# Side-chain changes in a minibinder against a MerR-type helix-turn-helix domain

An arginine on a target helix stood at the heart of the site, with further arginines in a nearby loop and a histidine, an isoleucine and a tyrosine along its own helix. The target was an HTH MerR-type domain-containing protein from Gammaproteobacteria, and the binder was a helical miniprotein of 72 residues.

Target: MFISDISKKTGLSIHTLRYYEQIGLLKNIHRNQSGRRVYTKLDLEWLEWVKRLKSTGMPLEKMQDFAQFRLQGEQTLKQRQELLIAHSVQLKQEIQRLKQEQSIVDYKIEIYAQKMLELE

Starting binder: MSKLEQFEDLYDDFFDLVYENADDEEEFQKQYDKLYALQEELKAEGEGGEELLKNLELTKADFEVLKAERAQ

Predicted structure:
Amino acid sequence: MFISDISKKTGLSIHTLRYYEQIGLLKNIHRNQSGRRVYTKLDLEWLEWVKRLKSTGMPLEKMQDFAQFRLQGEQTLKQRQELLIAHSVQLKQEIQRLKQEQSIVDYKIEIYAQKMLELE
Amino acid sequence: MSKLEQFEDLYDDFFDLVYENADDEEEFQKQYDKLYALQEELKAEGEGGEELLKNLELTKADFEVLKAERAQ
């Protein structure tokens, strides 16, 4: 896959793909004999992971740590698991916070329904 | 080589220039003008011009940030 192909498949712009390489989120991109970047299925799978971690709020520094550990292979499985455990804890806390906010909104909706009935 | 492939190759060089030599404004402008012209041709042919322009403009914005950082 060339950069436009993986851009279409991931929905990431070519600028974002090159920027991810520049900051170390995307590493060890192969080049063909002409010097063009060639992206693999493993690169695609990794980019889908990066998108998920980013959309769920993992800090950039932690995503960079994950990418560096991934490059080192099986010897860093524990470190990578620990990063995901910590991220899962943060997600759980955010889910609980959002549930509390939703309850406040739901209560306000009920109050407005009662007020509209009183105006009838 | 297709025009899209030409754009990708030139954009690759342009990205490297911006991140390696953010103080070379003359070369930046030369490469930007080439890429701008090429994406306008692709747009006229119905080939993804607005997305390419967006990428070009984002990299231009990077140039201004990196230039400012090196002036510190």

All structures were predicted, and effects on binding were computed from them rather than measured. Each mutant was made from, and compared with, the running best, initially the starting binder. Residues belong to the binder unless assigned to the target.

## 1. p.Asp9Ala, p.Tyr11Val, p.Thr59Gln

In helix 1, Asp9 formed a salt bridge with target Arg36 and Tyr11 lay against target Ile14; in helix 3, Thr59 grazed target His15. Computed binding went down sharply, and no reliable pose emerged. Lost charge pairing or aromatic packing may have been responsible.

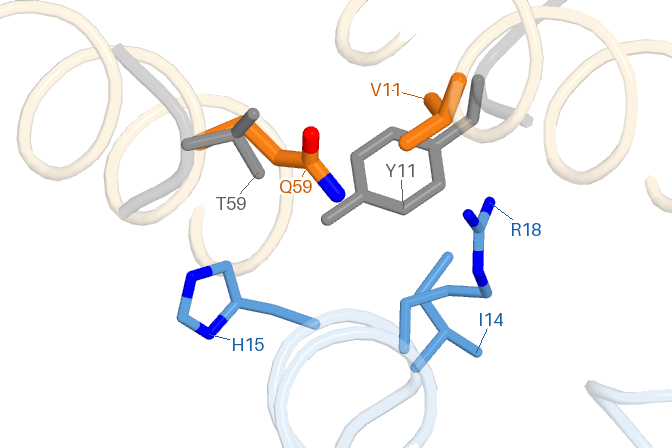
Changes p.Tyr11Val and p.Thr59Gln are laid onto the earlier pose near target Ile14, His15 and Arg18, with old side chains gray, new ones orange and target residues blue. Throughout, dashed lines are the polar contacts of just the one model drawn; a bond that most other predictions lack is treated as absent in the text.

## 2. p.Glu5Ile, p.Phe7Leu

Early in helix 1, Glu5 packed and paired with target Arg36, while Phe7 brushed target Ile14. Computed binding held about steady, and the mutant was not kept. Ile5 still touched the arginine, but the salt bridges from positions 5 and 9 disappeared, and Leu7 made no lasting contact. New packing of Tyr11 and Phe15 against target His15 may have compensated.

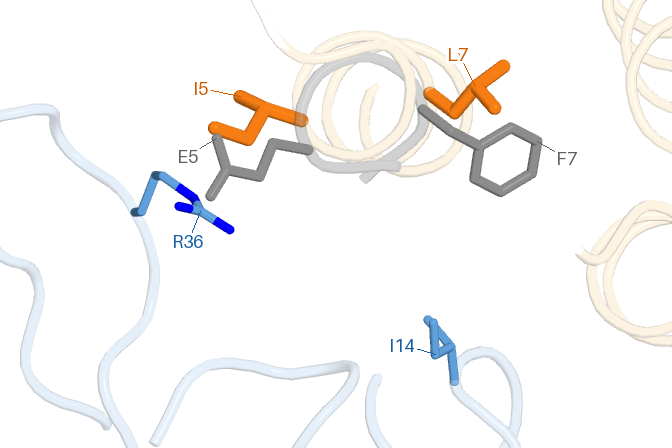
Changes p.Glu5Ile and p.Phe7Leu are shown with target Ile14 and Arg36.

## 3. p.Asp12Ser, p.Glu69Lys

Asp12 in helix 1 formed salt bridges with target Arg18 and Arg37; Glu69 in helix 3 had no steady partner. Computed binding went down, leaving the pose uncertain. A neutral serine probably could not replace an acid between these arginines.

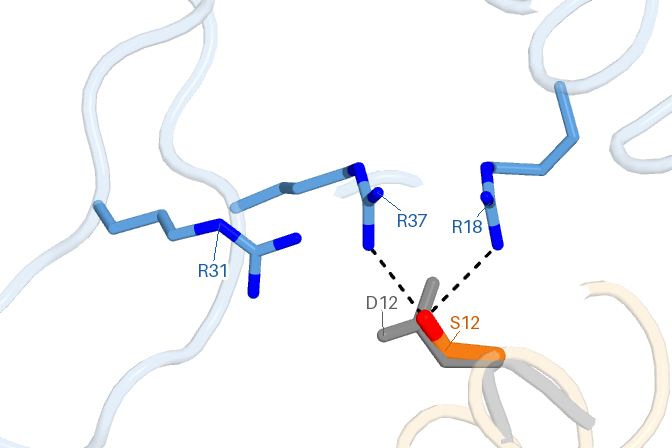
Change p.Asp12Ser is shown with target Arg18, Arg31 and Arg37.

## 4. p.Leu17Phe, p.Asn55Asp

Leu17 in helix 1 lay outside the interface. Asn55 in helix 3 packed against target Ile14 and His15, hydrogen-bonding to target Ser13 and the target His15 backbone. Computed binding went up, and this mutant became the running best. Contacts at both positions stayed the same. A carboxylate may accept hydrogen bonds better at the start of a target helix, although an indirect effect of Phe17 remained possible.

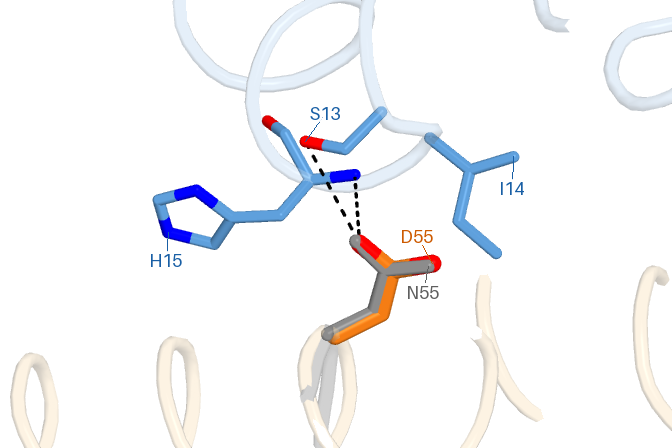
Change p.Asn55Asp is shown with target Ser13, Ile14 and His15.

## 5. p.Asp12Tyr, p.Leu52Val

Asp12 bridged target Arg18 and Arg37, and Leu52 in helix 3 just reached target Ile14. Computed binding went far down. The binder could not be placed reliably, plausibly because a bulky neutral ring had replaced the arginines' countercharge.

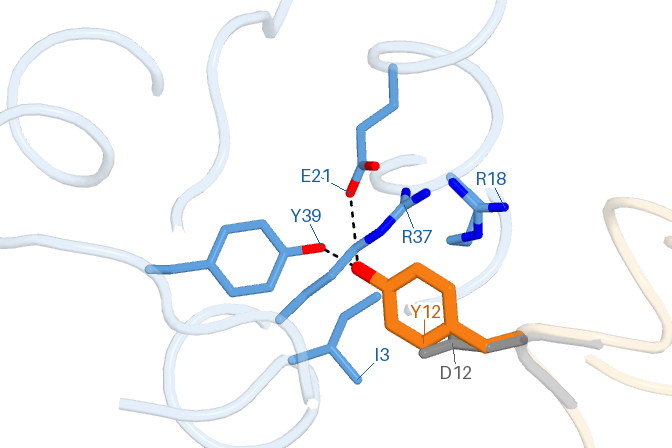
Change p.Asp12Tyr is shown with target Ile3, Arg18 and Arg37.

## 6. p.Phe15Leu, p.Leu52Trp

Phe15 in helix 1 rested on target Arg18, Tyr19 and Gln22, while Leu52 grazed target Ile14. Computed binding went down steeply. Leu15 packed against target Ile14, His15 and Arg18, and Trp52 also met that isoleucine. Glu8 lost its salt bridge to target Arg36, while Asp16 gained bridges to target Arg31 and Arg37. The missing ring or the added bulk may have shifted the binder unfavorably.

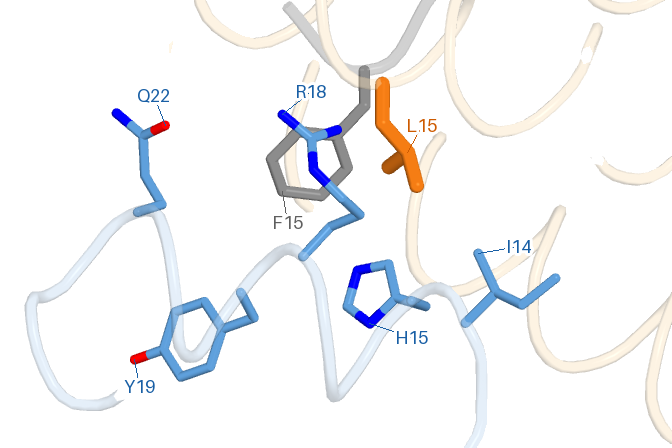
Change p.Phe15Leu is shown with target Ile14, His15, Arg18, Tyr19 and Gln22.

## 7. p.Asp9Ile, p.Tyr11Met, p.Thr59Tyr

Asp9 paired with target Arg36, Tyr11 covered target Ile14 and His15, and Thr59 skimmed that histidine. Computed binding went down by a wide margin, with no dependable pose. As in mutant 1, at least one of these positions seemed sensitive, but their effects could not be separated.

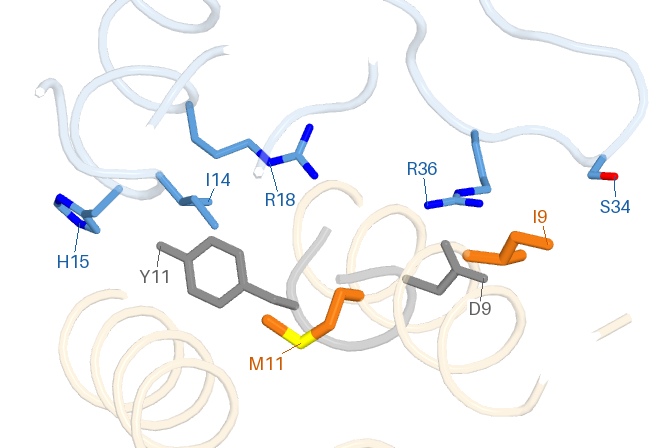
Changes p.Asp9Ile and p.Tyr11Met are shown with target Ile14, His15 and Arg36.

## 8. p.Glu8Trp, p.Asp16Tyr

In helix 1, Glu8 touched target Ile3, hydrogen-bonded to target Ser4 and paired with target Arg36; Asp16 paired with target Arg18. Computed binding went down greatly, and the pose was unresolved. Large aromatics in place of both acids probably suited this basic surface poorly.

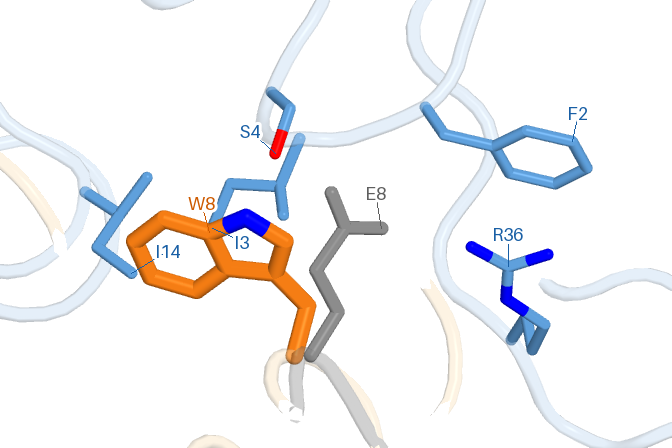
Change p.Glu8Trp is laid onto the earlier pose near target Ile3, Ser4 and Arg36.

## 9. p.Glu8Arg, p.Tyr11Ile, p.Leu58Gln

Glu8 met target Ile3, Ser4 and Arg36, Tyr11 met target Ile14 and His15, and Leu58 in helix 3 leaned on that histidine. Computed binding went sharply down, without a trustworthy pose. Repulsion between Arg8 and target Arg36 was one possible cause, and loss of the Tyr11 ring another.

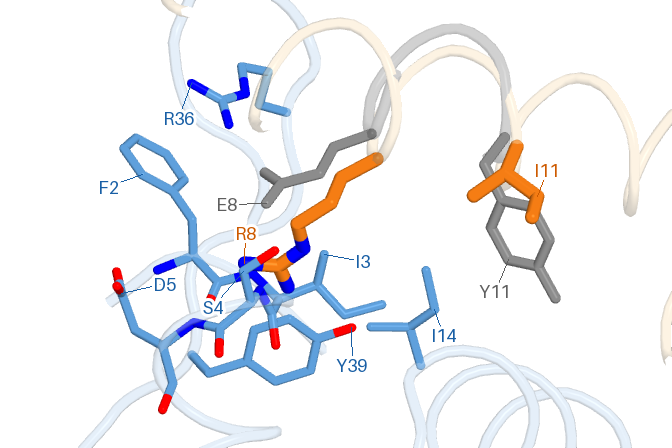
Changes p.Glu8Arg and p.Tyr11Ile are laid onto the earlier pose near target Ile3, Ser4, Ile14 and Arg36.

## 10. p.Glu8Ser, p.Asp12Glu, p.Leu58Asn

Glu8 paired with target Arg36, Asp12 bridged target Arg18 and Arg37, and Leu58 touched target His15. Computed binding went down. Ser8 only grazed target Ile3 and Ser4, Glu12 engaged target Ile3 and Arg37 but not Arg18, and Asn58 stayed against the histidine. Thinner packing at position 8 and the lost salt bridges may have outweighed a new bridge from Asp16 to target Arg37.

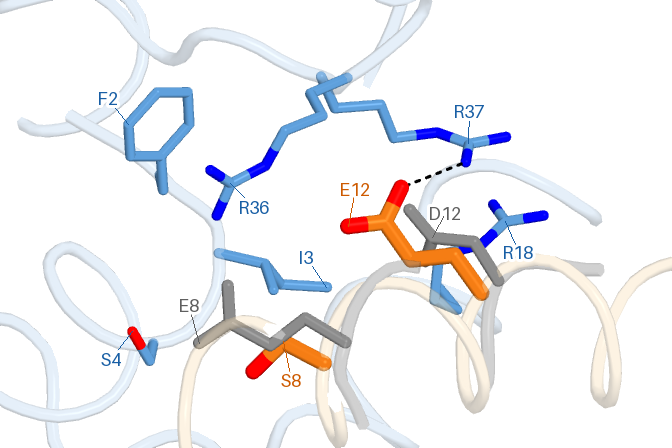
Changes p.Asp12Glu and p.Glu8Ser are shown with target Ile3, Ser4, Arg18, Arg36 and Arg37.

## 11. p.Glu8Tyr, p.Phe15Asp, p.Asp55His

Glu8 contacted target Ile3, Ser4 and Arg36; Phe15, target Arg18, Tyr19 and Gln22; and Asp55, target Ser13 through His15. Computed binding went far down, and no clear placement emerged. With separate parts of the interface altered together, no single change could be blamed.

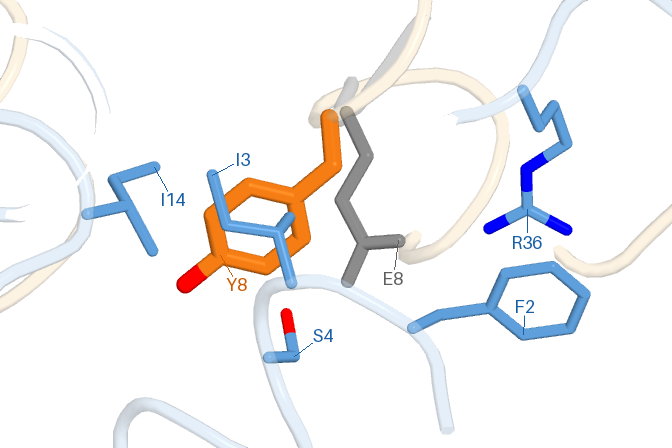
Change p.Glu8Tyr is laid onto the earlier pose near target Ile3, Ser4 and Arg36.

## 12. p.Glu8Val, p.Asp12Glu, p.Tyr19Trp

Glu8 met target Ile3, Ser4 and Arg36, Asp12 bridged target Arg18 and Arg37, and the binder's Tyr19 in helix 1 touched target Gln22. Computed binding went up, and all three changes were carried forward. Val8 packed against target Ile14, Glu12 kept both arginine partners and reached target Ile3, and Trp19 spanned target Tyr19 and Gln22. Added nonpolar contact plausibly helped; Glu12 had not ensured a gain in mutant 10.

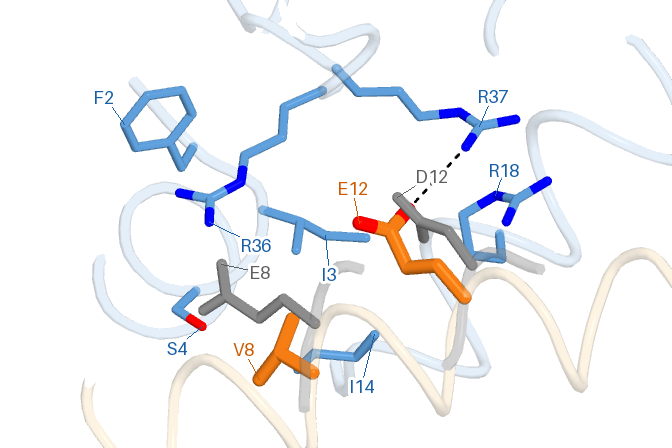
Changes p.Asp12Glu and p.Glu8Val are shown with target Ile3, Ile14, Arg18 and Arg37.

## 13. p.Phe15Asp, p.Leu58Gly

Phe15 now lay across target His15, Arg18, Tyr19 and Gln22, with Leu58 also against the histidine. Computed binding was essentially unchanged, so the running best stood. Asp15 took over the salt bridge to target Arg18 from Glu12 and hydrogen-bonded to target Gln22, while the Gly58 backbone bonded to target His15. These polar contacts may have offset the lost packing.

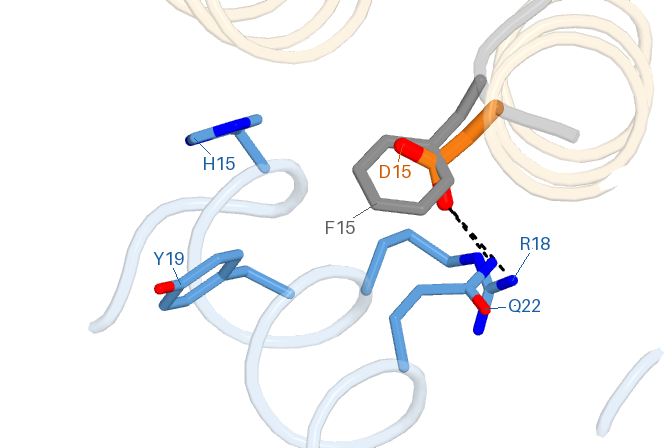
Change p.Phe15Asp is shown with target His15, Arg18, Tyr19 and Gln22.

## 14. p.Trp19Arg, p.Glu20Lys

Trp19 covered target Tyr19 and Gln22, whereas its neighbor Glu20 had no steady partner. Computed binding went down. Arg19 hydrogen-bonded to the glutamine but left the tyrosine, Lys20 stayed free, and Val8 and Phe15 lost some packing. Removal of the indole ring was the likelier cause.

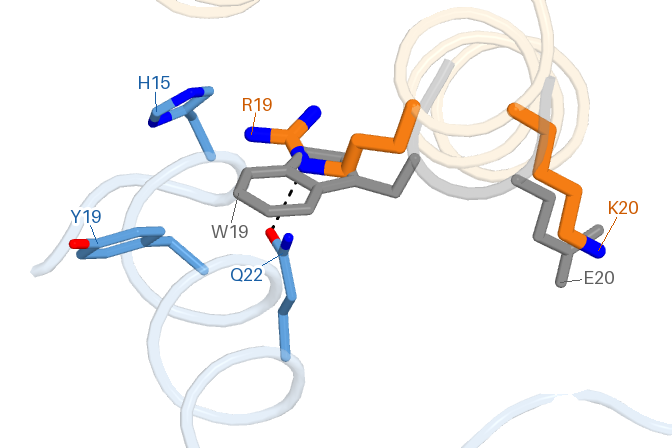
Changes p.Trp19Arg and p.Glu20Lys are shown with target His15, Tyr19 and Gln22.

## 15. p.Glu20Lys, p.Leu58Ala

Glu20 made no lasting contact, and Leu58 rested on target His15. Computed binding went up, giving a new running best. Lys20 remained unengaged and Ala58 still touched the histidine, against which Asp62 now packed too. Asp55 gained packing on target Ile14 and a hydrogen bond to its backbone, though Val8 drew away. The smaller alanine may have let helix 3 settle closer, but its effect was not isolated.

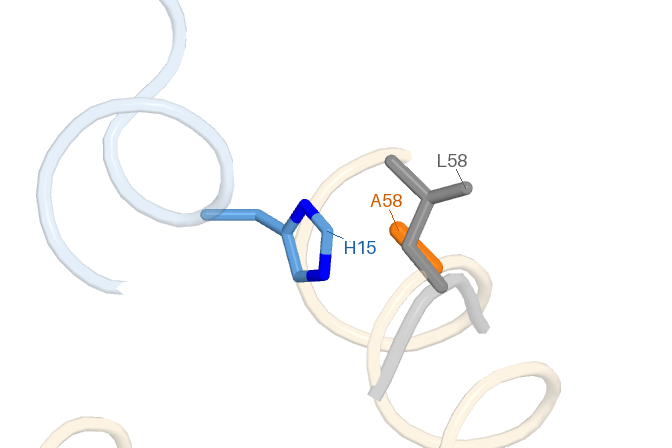
Change p.Leu58Ala is shown with target His15.

## 16. p.Lys3Ala, p.Phe15Tyr

Lys3 in helix 1 was clear of the interface, while Phe15 contacted target His15, Arg18, Tyr19 and Gln22. Computed binding went down steeply. Tyr15 kept the histidine and arginine contacts but exchanged the remaining packing for a hydrogen bond to the target Tyr19 backbone. Accommodating the hydroxyl may have displaced the ring.

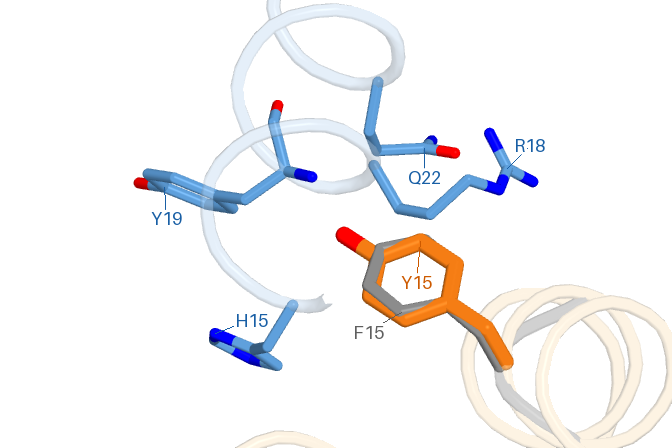
Change p.Phe15Tyr is shown with target His15, Arg18, Tyr19 and Gln22.

## 17. p.Ser2Thr, p.Leu4Lys

Neither Ser2, in the N-terminal loop, nor Leu4, in helix 1, steadily touched the target. Computed binding stayed about level, and the changes were dropped. The replacements also lay outside the interface, which probably explained the result.

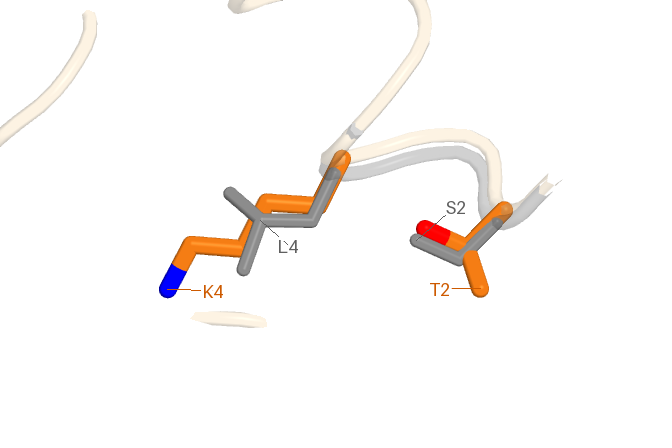
Changes p.Leu4Lys and p.Ser2Thr are shown, with no target residue near enough to draw.

## 18. p.Glu5Asp, p.Val8Glu, p.Trp19Phe

Glu5 packed and paired with target Arg36, Val8 skimmed target Ile3, Ser4 and Ile14, and Trp19 covered target Tyr19 and Gln22. Computed binding went far down. Asp5 kept only the salt bridge, Glu8 recovered its original partners, and Phe19 retained those of tryptophan. However, Glu12 lost its packing on target Ile3 and its bridge to target Arg18, and Asp55 traded its hydrogen bond to the target Ile14 backbone for one to target Ser13. These shifts may have contributed, but did not clearly explain so large a drop.

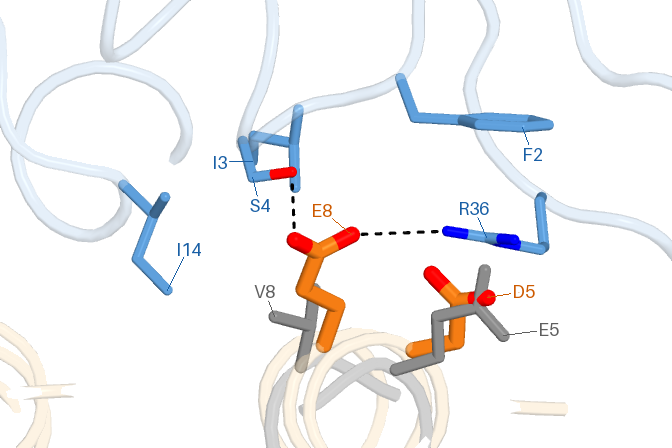
Changes p.Val8Glu and p.Glu5Asp are shown with target Ile3, Ser4, Ile14 and Arg36.

## 19. p.Ser2Thr, p.Glu27Gly

Ser2 in the opening loop and Glu27 in helix 2 had no steady target partners. Computed binding hardly moved, and the running best was retained. Neither new residue engaged the target, consistent with tolerance away from the interface.

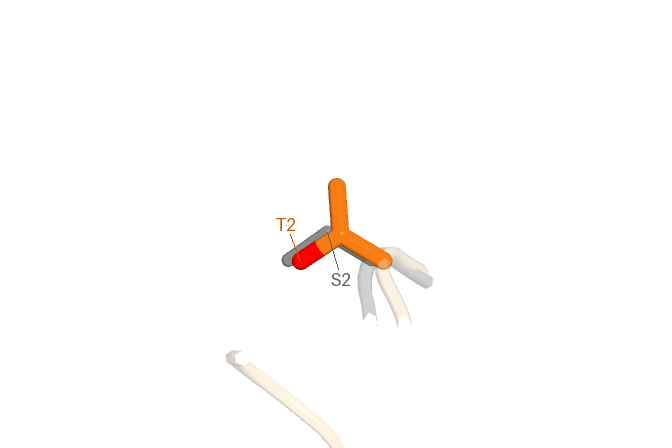
Change p.Ser2Thr is shown, with no target residue near enough to draw.

## The resulting design and what the predictions favored

Mutant 15 was the overall best, with a confidently predicted interface and computed binding far above that of the start. It carried p.Glu8Val, p.Asp12Glu, p.Leu17Phe, p.Tyr19Trp, p.Glu20Lys, p.Asn55Asp and p.Leu58Ala.

Final binder: MSKLEQFVDLYEDFFDFVWKNADDEEEFQKQYDKLYALQEELKAEGEGGEELLKDLEATKADFEVLKAERAQ

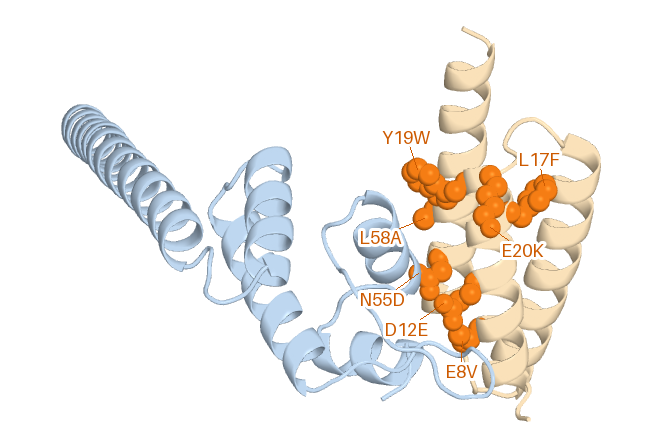
The whole final complex is shown with the target pale blue, the binder pale orange and side chains that differ from the start as orange spheres.

The predictions favored an acidic stripe along helix 1: Glu5 and Asp9 facing target Arg36, Glu12 between target Arg18 and Arg37, and Asp16 beside target Arg18. Aromatic rings ran alongside it, with Tyr11 on target Ile14 and His15, Phe15 across the target helix, and Trp19 on target Tyr19 and Gln22. On helix 3, the favored combination was Asp55 accepting hydrogen bonds from the target backbone, with a small Ala58 and a hydrogen-bonding Asp62 at target His15. Position 8 did not need a salt bridge, and a compact valine served there.

Because changes came in groups, the cautions were inferences. The predictions argued against a neutral residue at position 12, an aromatic or basic one at 8, and arginine at 19, and against replacing Asp9 and Tyr11 together. At position 15, aspartate was tolerated in one setting, but leucine and tyrosine, despite their resemblance to phenylalanine, each accompanied a large fall in computed binding.